# Recognition of an AlpA family regulator by an antibody Fv

The starting design was a 224-residue antibody Fv that sat in no well-defined position on its target, an AlpA family transcriptional regulator from Alphaproteobacteria. All structures and binding outcomes described here were computed, not measured.

Target sequence: MADAAAAPGSAGADAPLVIRPGDRLIDLKEVKARTSLSTATIYRRRGRTFPRSYPISESRVAWLQSDVDRWIQEQISKGQ

Starting design: VH: QVQLVQSGGGVVQPGRSLKLSCLASGYISDDDALNWVKQRPGRGLEWIGRIDLEDDYIHYNQDFKDRFTISRDKSKNTLYLQMNSLRPEDTAVYYCAREDDIGIADWGQGTLVTVSS VL: DIQMTQSPSTLSASVGDRVTITCKASENIVDLLSWYQQKPGKAPKLLIYGASNLYTGVPSRFSGSGSGTDFTLTISSLQPDDFATYYCGQTYNVPLTFGQGTKVEVK

The predicted pose of the binder on its target:
Amino acid sequence: MADAAAAPGSAGADAPLVIRPGDRLIDLKEVKARTSLSTATIYRRRGRTFPRSYPISESRVAWLQSDVDRWIQEQISKGQ
Amino acid sequence: QVQLVQSGGGVVQPGRSLKLSCLASGYISDDDALNWVKQRPGRGLEWIGRIDLEDDYIHYNQDFKDRFTISRDKSKNTLYLQMNSLRPEDTAVYYCAREDDIGIADWGQGTLVTVSS
Amino acid sequence: DIQMTQSPSTLSASVGDRVTITCKASENIVDLLSWYQQKPGKAPKLLIYGASNLYTGVPSRFSGSGSGTDFTLTISSLQPDDFATYYCGQTYNVPLTFGQGTKVEVK
């Protein structure tokens, strides 16, 4: 699931995935339940104004729960 | 129920510019996006790009990015497509389309652009 | 870019026929696949979204199935109003892309 670490000096490569203890992958259904966003909105904004997704099989994607929770916190802070 | 009313087409010479308009009426959410789609005569659909209404971020099809610019005027609820350095292959019907929580459901009536000497 | 390939390009059919059109994506698009109907001089109309969901007002003879890369649109009993061109389109990644179209014409 984690990308192979990029060789030193690789330009433009994504940073390695960092997983903290207790983190987990959550599927689209759970992302929608947590955020109240639609499927279309999630896919349109992922990797930009919404956390990136990760492929977990040929027909499924997932998100890191910590990324989604951080995004939620950021939305609450904006509404202040 | 959203209505998209398009205008600004016509016949122009190669090398000229043209600005297409798409007036949106009815409910438009900041969660929506507005798209431009090209259809050459007798051909399929080709996506030009979209503007996400949350933050006005624009995604372009790289084939169009050098000559076409998407913008909008929030006060007029109008989406624009600025087309520069027009070529004969730009002859097409251009659609604006609203993208909401299910995908792209609402389409304008289309605007014909003819680029001819 | 995700290439969308429809089959067949043209289909001759009669009223009452069962019509099946396929759409293949060059990479996994989960279920972010829509089907559109277009008649000459008109804008496309959404029929199916999310691979299998019938859009409001679309007759129940239309159905969609599939996920991942292989998708199917079915018209269970073709009606006179169904002679048109059909497109699949994906909204999984930019650039958004469409199939080349399938023209359904009278036999």
């Amino acid at each position: 699931m984690a990308d192979a670490a990029a060789a030193p000096g690789s330009a433009g490569a994504d940073a390695p995935l960092v997983i903290r203890p207790g983190d987990r992958l959550i599927d689209l259904k759970e992302v929608k339940a947590r955020t109240s966003l639609s499927t279309a909105t999630i896919y349109r904004r992922r990797g930009r104004t919404f956390p990136r997704s990760y492929p977990i099989s040929e027909s499924r994607v997932a998100w890191l729960q910590s990324d989604v929770d951080r995004w939620i916190q950021e939305q609450i802070s904006k509404g202040q | 129920q959203v209505q998209l009313v398009q205008s600004g087409g016509g016949v122009v010479q190669p090398g000229r510019s043209l600005k297409l308009s798409c007036l949106a009426s009815g409910y438009i959410s900041d969660d929506d996006a507005l798209n431009w789609v090209k259809q050459r005569p007798g051909r399929g659909l080709e996506w030009i790009g979209r503007i996400d209404l949350e933050d006005d971020y624009i995604h372009y099809n790289q084939d169009f990015k050098d000559r076409f610019t998407i913008s909008r005027d929030k006060s007029k609820n109008t989406l624009y497509l600025q087309m520069n350095s027009l070529r004969p292959e730009d002859t097409a019907v251009y659609y604006c389309a609203r993208e909401d929580d299910i995908g792209i459901a609402d389409w304008g009536q289309g605007t014909l652009v003819t680029v001819s000497s | 870019d995700i290439q969308m390939t429809q089959s067949p390009s043209t289909l001759s059919a009669s009223v009452g026929d069962r019509v099946t059109i396929t759409c293949k994506a060059s990479e996994n698009i989960v279920d972010l696949l829509s089907w559109y109907q277009q008649k000459p001089g008109k804008a496309p109309k959404l029929l199916i979204y999310g691979a299998s969901n019938l859009y409001t007002g679309v007759p129940s003879r239309f159905s969609g199935s599939g996920s991942g890369t292989d998708f199917t649109l079915t018209i269970s009993s073709l009606q006179p109003d169904d002679f048109a061109t059909y497109y699949c389109g994906q909204t999984y990644n930019v650039p958004l892309t469409f199939g080349q179209g399938t023209k359904v014409e009278v036999k």

Numbering runs sequentially along each chain, and binder residues are marked VH or VL. Each variant was made from and compared with the parent sequence, the best design at that point.

## 1. VH Y57F and VH E99K

What VH Y57F and VH E99K did was reduce predicted binding. The first removed a hydroxyl from CDR-H2, and the second reversed a charge in CDR-H3. Neither parent nor variant could be placed reliably on the target, so contacts offered no explanation.

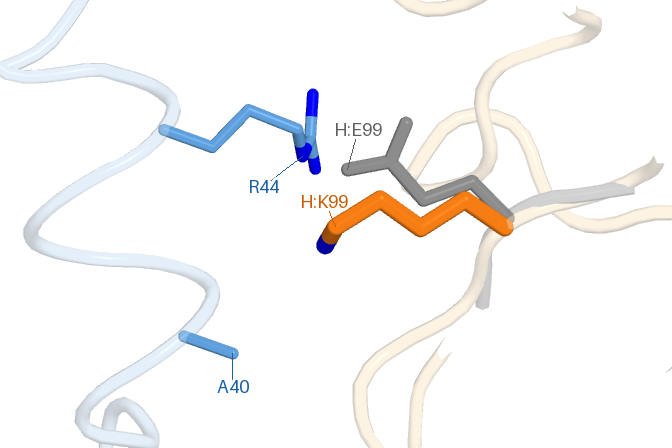
VH E99K near target A40 and R44, with the old binder laid onto the new pose, the old side chain gray, the new one orange and target residues blue. The close-ups each come from a single predicted structure, whose polar contacts are dashed; the description keeps to bonds found in a majority of the models.

## 2. VH D52E

The binder was changed by VH D52E, and a large predicted enhancement followed. The Fv now had a defined pose, in which this CDR-H2 glutamate lay against target R44 and formed salt bridges with target R44 and R48. One extra methylene probably let the carboxylate reach arginines that aspartate could not engage well. This variant became the parent sequence.

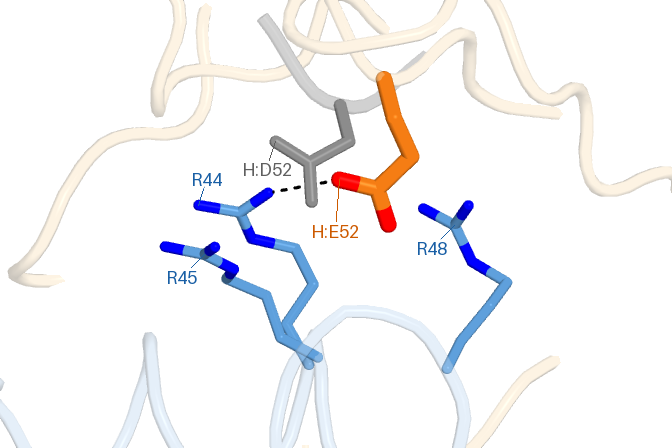
VH D52E with target R44, R45 and R48.

## 3. VH D31S and VH R50E

The binder bearing VH D31S and VH R50E was predicted to underperform the parent sequence by a wide margin. In the parent, VH D31 of CDR-H1 made a backbone hydrogen bond to target R44 and a salt bridge with target R45, while VH R50 of CDR-H2 rested against target R44. The variant had no dependable pose. An acid beside an arginine might seem attractive, but lost packing or the missing bridge may have outweighed it.

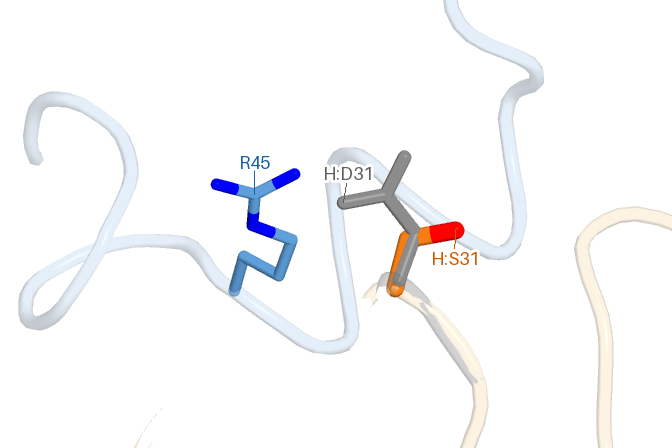
VH D31S near target R45, with the variant laid onto the earlier pose.

## 4. VH D100N and VL V30I

In the variant with VH D100N and VL V30I, the modelled hold on the target was stronger. In CDR-H3, VH D100 had grazed target T41 and R44, and the neutral asparagine grazed only the latter. In CDR-L1, valine and isoleucine both lay against target Y43. The larger side chain may have covered the ring better, although the two effects could not be separated. Both substitutions were carried forward.

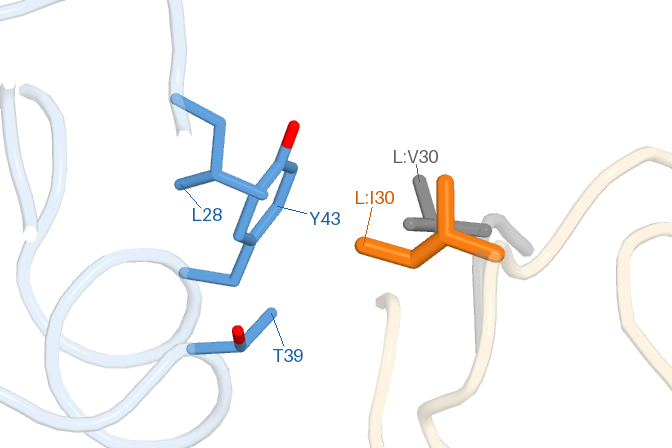
VL V30I with target L28, T39 and Y43.

## 5. VH A105V and VL Y92K

VH A105V with VL Y92K was, by prediction, probably a neutral change. VH position 105, in CDR-H3, made no persistent target contact with either side chain. In CDR-L3, lysine lay against target Y43 as tyrosine had, suggesting that its long aliphatic stem could stand in for the ring. The parent sequence was retained.

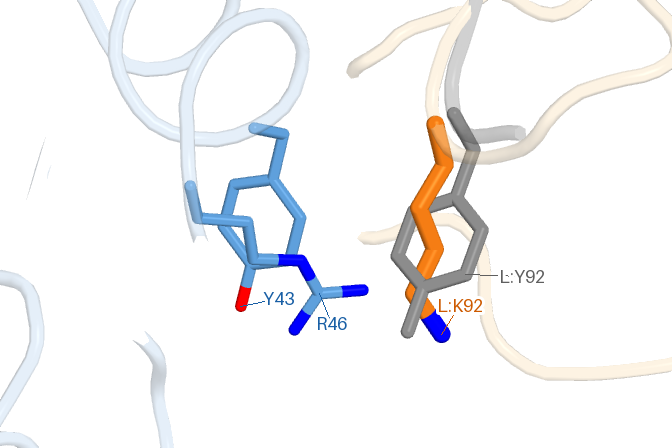
VL Y92K with target Y43 and R46.

## 6. VH A105V and VL T91I

The effect of VH A105V and VL T91I was to boost predicted binding. VH V105 again had no lasting contact, while VL I91 in CDR-L3 brushed target A40, where threonine had made no steady contact. Elsewhere, VH D31 lost its salt bridge with target R45. The preceding variant hinted that the hydrophobic isoleucine mattered more than the valine, but so light a contact hardly explained the gain. Both substitutions entered the parent sequence.

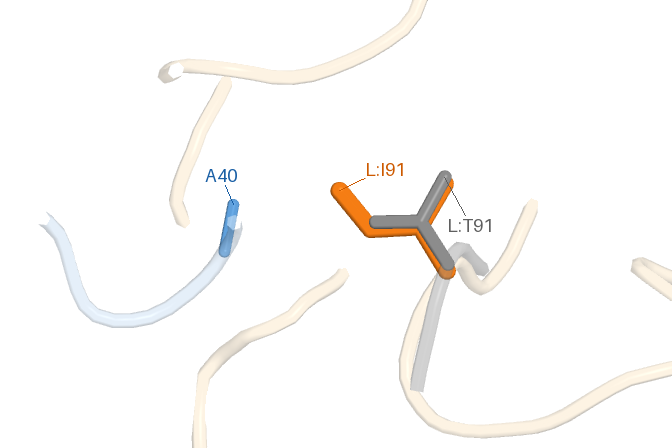
VL T91I with target A40.

## 7. VH Y57E

VH Y57E was introduced into CDR-H2, and predicted binding was impaired. The tyrosine had lain against target R48, and glutamate formed a salt bridge with it instead. VH E52 also gained packing against that arginine, and VH E54 a hydrogen bond to target T49. These gains apparently did not repay the loss of a broad aromatic surface in an already acidic loop.

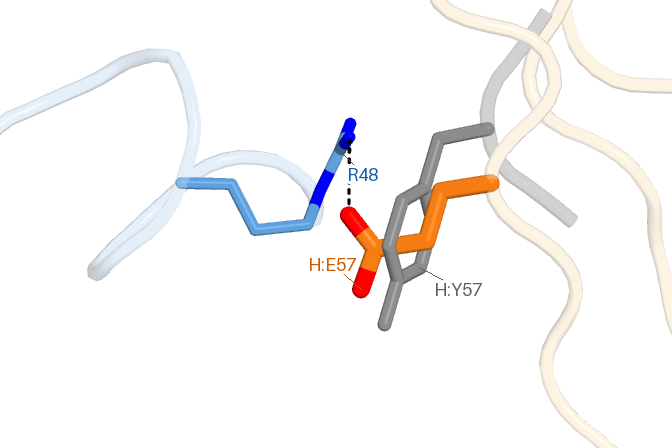
VH Y57E with target R48.

## 8. VH D32F and VH E52D

The binder bearing VH D32F and VH E52D fell far short of the parent sequence in predicted binding. VH D32 of CDR-H1 had only skimmed target R44, whereas VH E52 had both packed and paired with it. No reliable pose remained. Shortening the glutamate undid the earlier gain and was the likelier cause, although the bulky phenylalanine may have contributed.

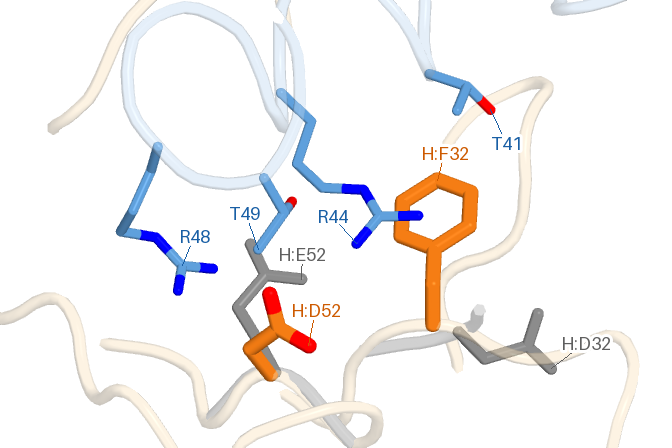
VH E52D and VH D32F near target T41, R44, R48 and T49, with the variant laid onto the earlier pose.

## 9. VH D55A

In the VH D55A variant, the computed hold on the target was much weaker. This CDR-H2 aspartate had formed a salt bridge with target R48, and alanine merely brushed target T49. VH D31 regained its bridge to target R45 without making up the loss, which suggested that pairing with target R48 was worth more.

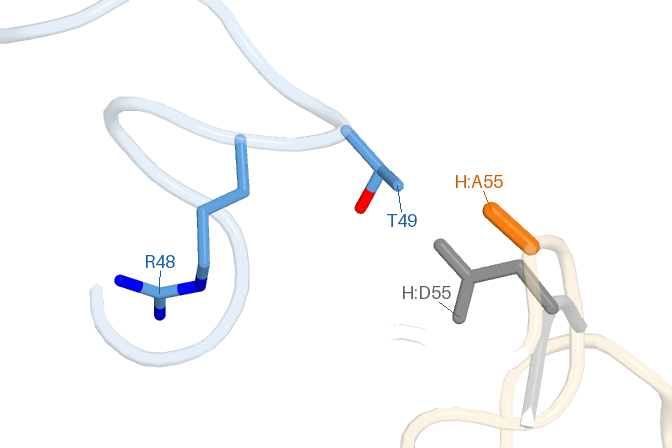
VH D55A with target R48 and T49.

## 10. VH D32N and VH N100L

VH D32N with VH N100L gave what was expected to be a worse binder. Both positions made only glancing contact with target R44, before and after, so the contacts left the result unexplained. Losing a negative charge near a basic surface, or placing leucine in polar surroundings, might have been responsible.

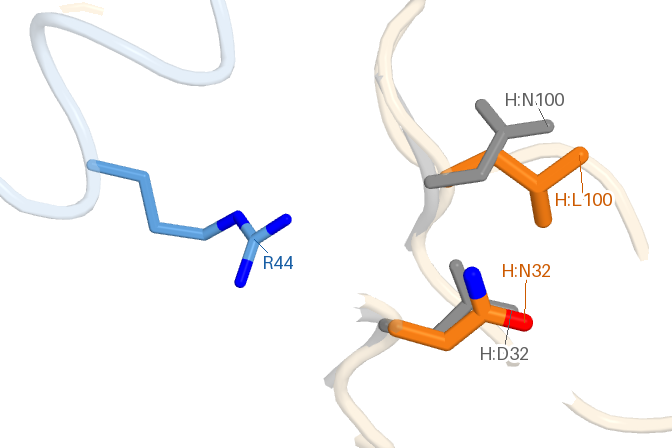
VH D32N and VH N100L with target R44.

## 11. VH D31E and VL L32P

What VH D31E and VL L32P did was cut predicted binding sharply. VH E31 preserved the backbone hydrogen bond to target R44. VL L32 in CDR-L1 had covered target T39, A40 and Y43, but proline reached only the tyrosine.

Nearby, VL I30 exchanged its packing against target Y43 for a backbone hydrogen bond, and VL N28 gained contacts with target E58 and S59. Proline had plausibly reshaped the loop and thinned its hydrophobic contact, though it was not tested alone.

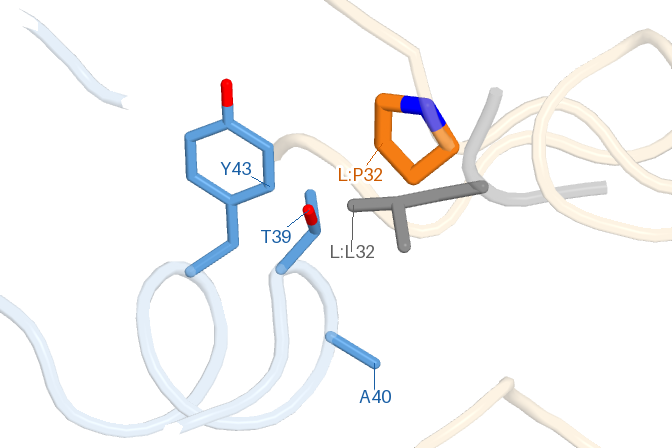
VL L32P with target T39, A40 and Y43.

## 12. VH D32E and VH R50S

The binder received VH D32E and VH R50S, and severe predicted impairment followed. VH D32 had been marginal to target R44, while VH R50 had pressed against it despite their like charges. The variant could not be placed with confidence. The long binder arginine may have helped enclose target R44, with neighboring acids tempering the repulsion.

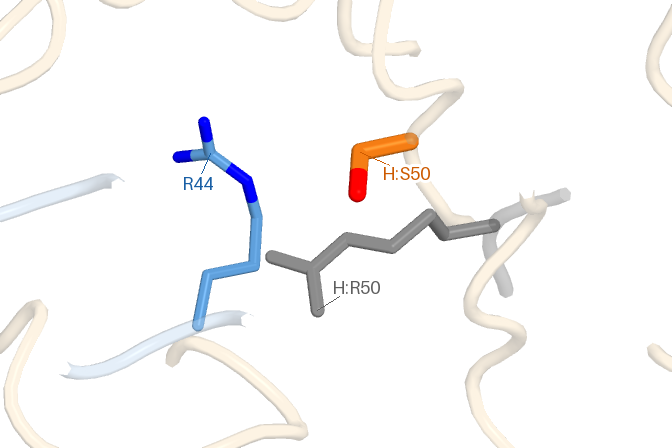
VH R50S with target R44.

## 13. VH R50S and VH E52G

The binder carrying VH R50S and VH E52G greatly underperformed the parent sequence in the predictions. Two side chains that had flanked target R44 were cut back, one of them a salt-bridge partner, and the pose became uncertain. Serine and glycine presumably offered too little surface and charge to hold that arginine.

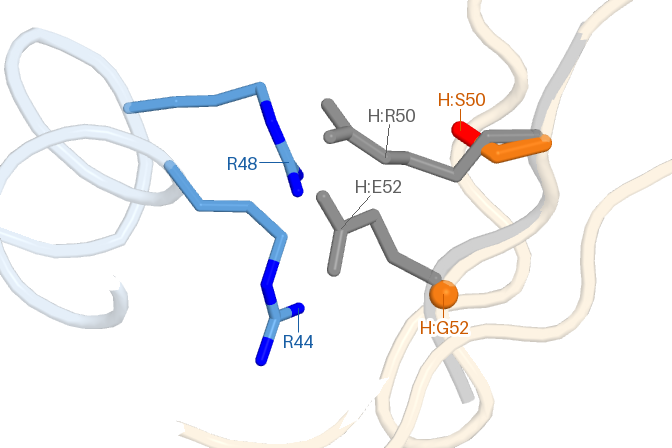
VH R50S and VH E52G near target R44 and R48, with the variant laid onto the earlier pose.

## 14. VH E52R and VL L32R

With VH E52R and VL L32R, the modelled grip on the target was far weaker. One arginine replaced an acidic partner of target R44, and the other replaced the leucine covering target T39, A40 and Y43. No settled pose emerged. Charge repulsion, disrupted hydrophobic packing or both could have accounted for this.

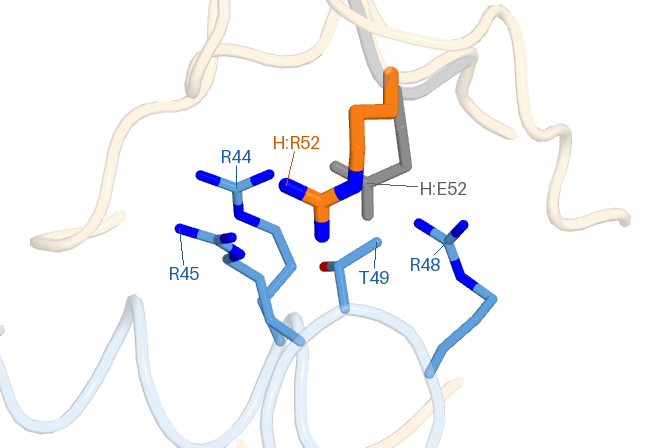
VH E52R near target R44, R45, R48 and T49, with the variant laid onto the earlier pose.

## 15. VH G103S and VL L32I

VH G103S with VL L32I was predicted to make a much worse binder. VH G103 in CDR-H3 had lightly touched target A40, part of the patch under VL L32, and the variant lacked a trustworthy pose. Both changes were chemically modest, suggesting a close fit that tolerated either the loss of glycine or the shifted branch of isoleucine poorly.

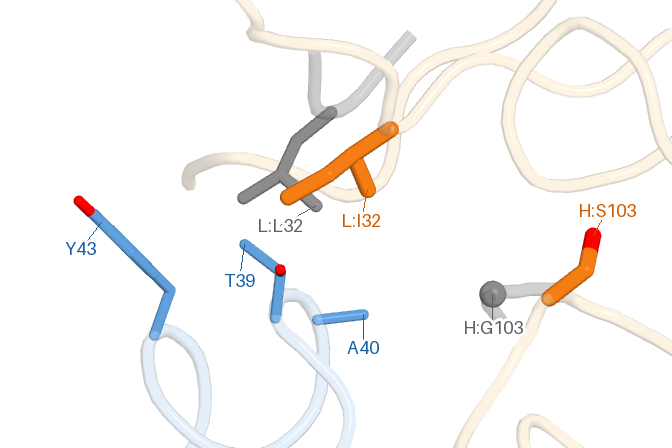
VL L32I and VH G103S with target T39, A40 and Y43.

## 16. VH E54I

VH E54I left predicted binding essentially as it was. The CDR-H2 glutamate had formed salt bridges with target R45 and K78, whereas isoleucine only grazed target T49. VH D31 recovered its bridge to target R45 and may have compensated. The substitution was not kept.

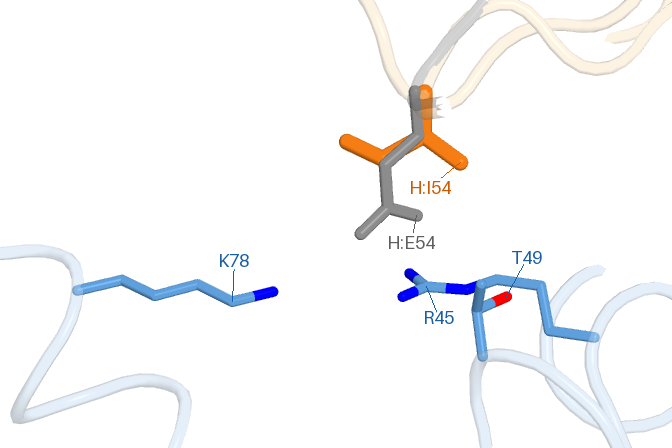
VH E54I with target R45, T49 and K78.

## The resulting design and the target's preferences

The best design was variant 6, carrying VH D52E, D100N and A105V with VL V30I and T91I. It was predicted to bind far better than the starting design, and its interface was modelled with moderate confidence.

Final design: VH: QVQLVQSGGGVVQPGRSLKLSCLASGYISDDDALNWVKQRPGRGLEWIGRIELEDDYIHYNQDFKDRFTISRDKSKNTLYLQMNSLRPEDTAVYYCARENDIGIVDWGQGTLVTVSS VL: DIQMTQSPSTLSASVGDRVTITCKASENIIDLLSWYQQKPGKAPKLLIYGASNLYTGVPSRFSGSGSGTDFTLTISSLQPDDFATYYCGQIYNVPLTFGQGTKVEVK

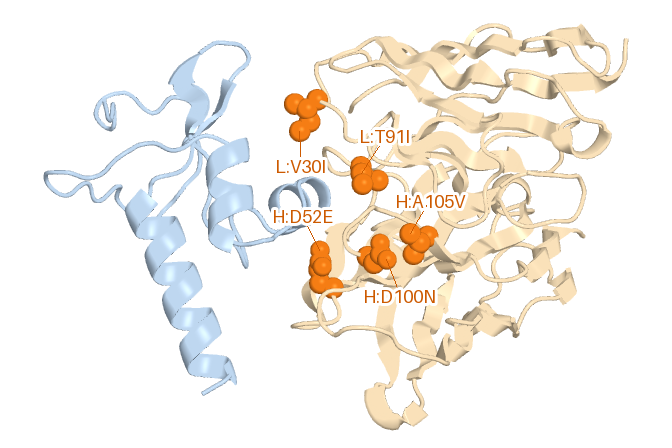
The final complex, with the target pale blue, the binder pale orange and side chains that differ from the start as orange spheres.

The predictions favored a binder that met the target's arginines with both charge and packing. Target R44 was held by glutamates at VH 52 and 99, with VH R50 alongside and a backbone hydrogen bond from VH D31. Target R48 was best served by an acid at VH 55 and an aromatic ring at VH 57. Single substitutions supported the choices at VH 52, 55 and 57 most directly.

The helical patch of target T39, A40 and Y43 suited hydrophobic partners: leucine at VL 32 across all three, with isoleucine at VL 30 and tyrosine at VL 92 against the ring. Backbone hydrogen bonds from VH D101 to target S38 and from VL Y92 to target R46 completed the interface. VH 54 tolerated isoleucine, and VL 92 appeared to accept lysine.

The predictions disfavored shortening VH E52, removing the acid at VH 55, or trading the ring at VH 57 for another charge. Every variant that replaced VH R50 or VL L32 also fared much worse, although each carried a second substitution. On this basic surface, the placement of a salt bridge appeared to matter more than the addition of another.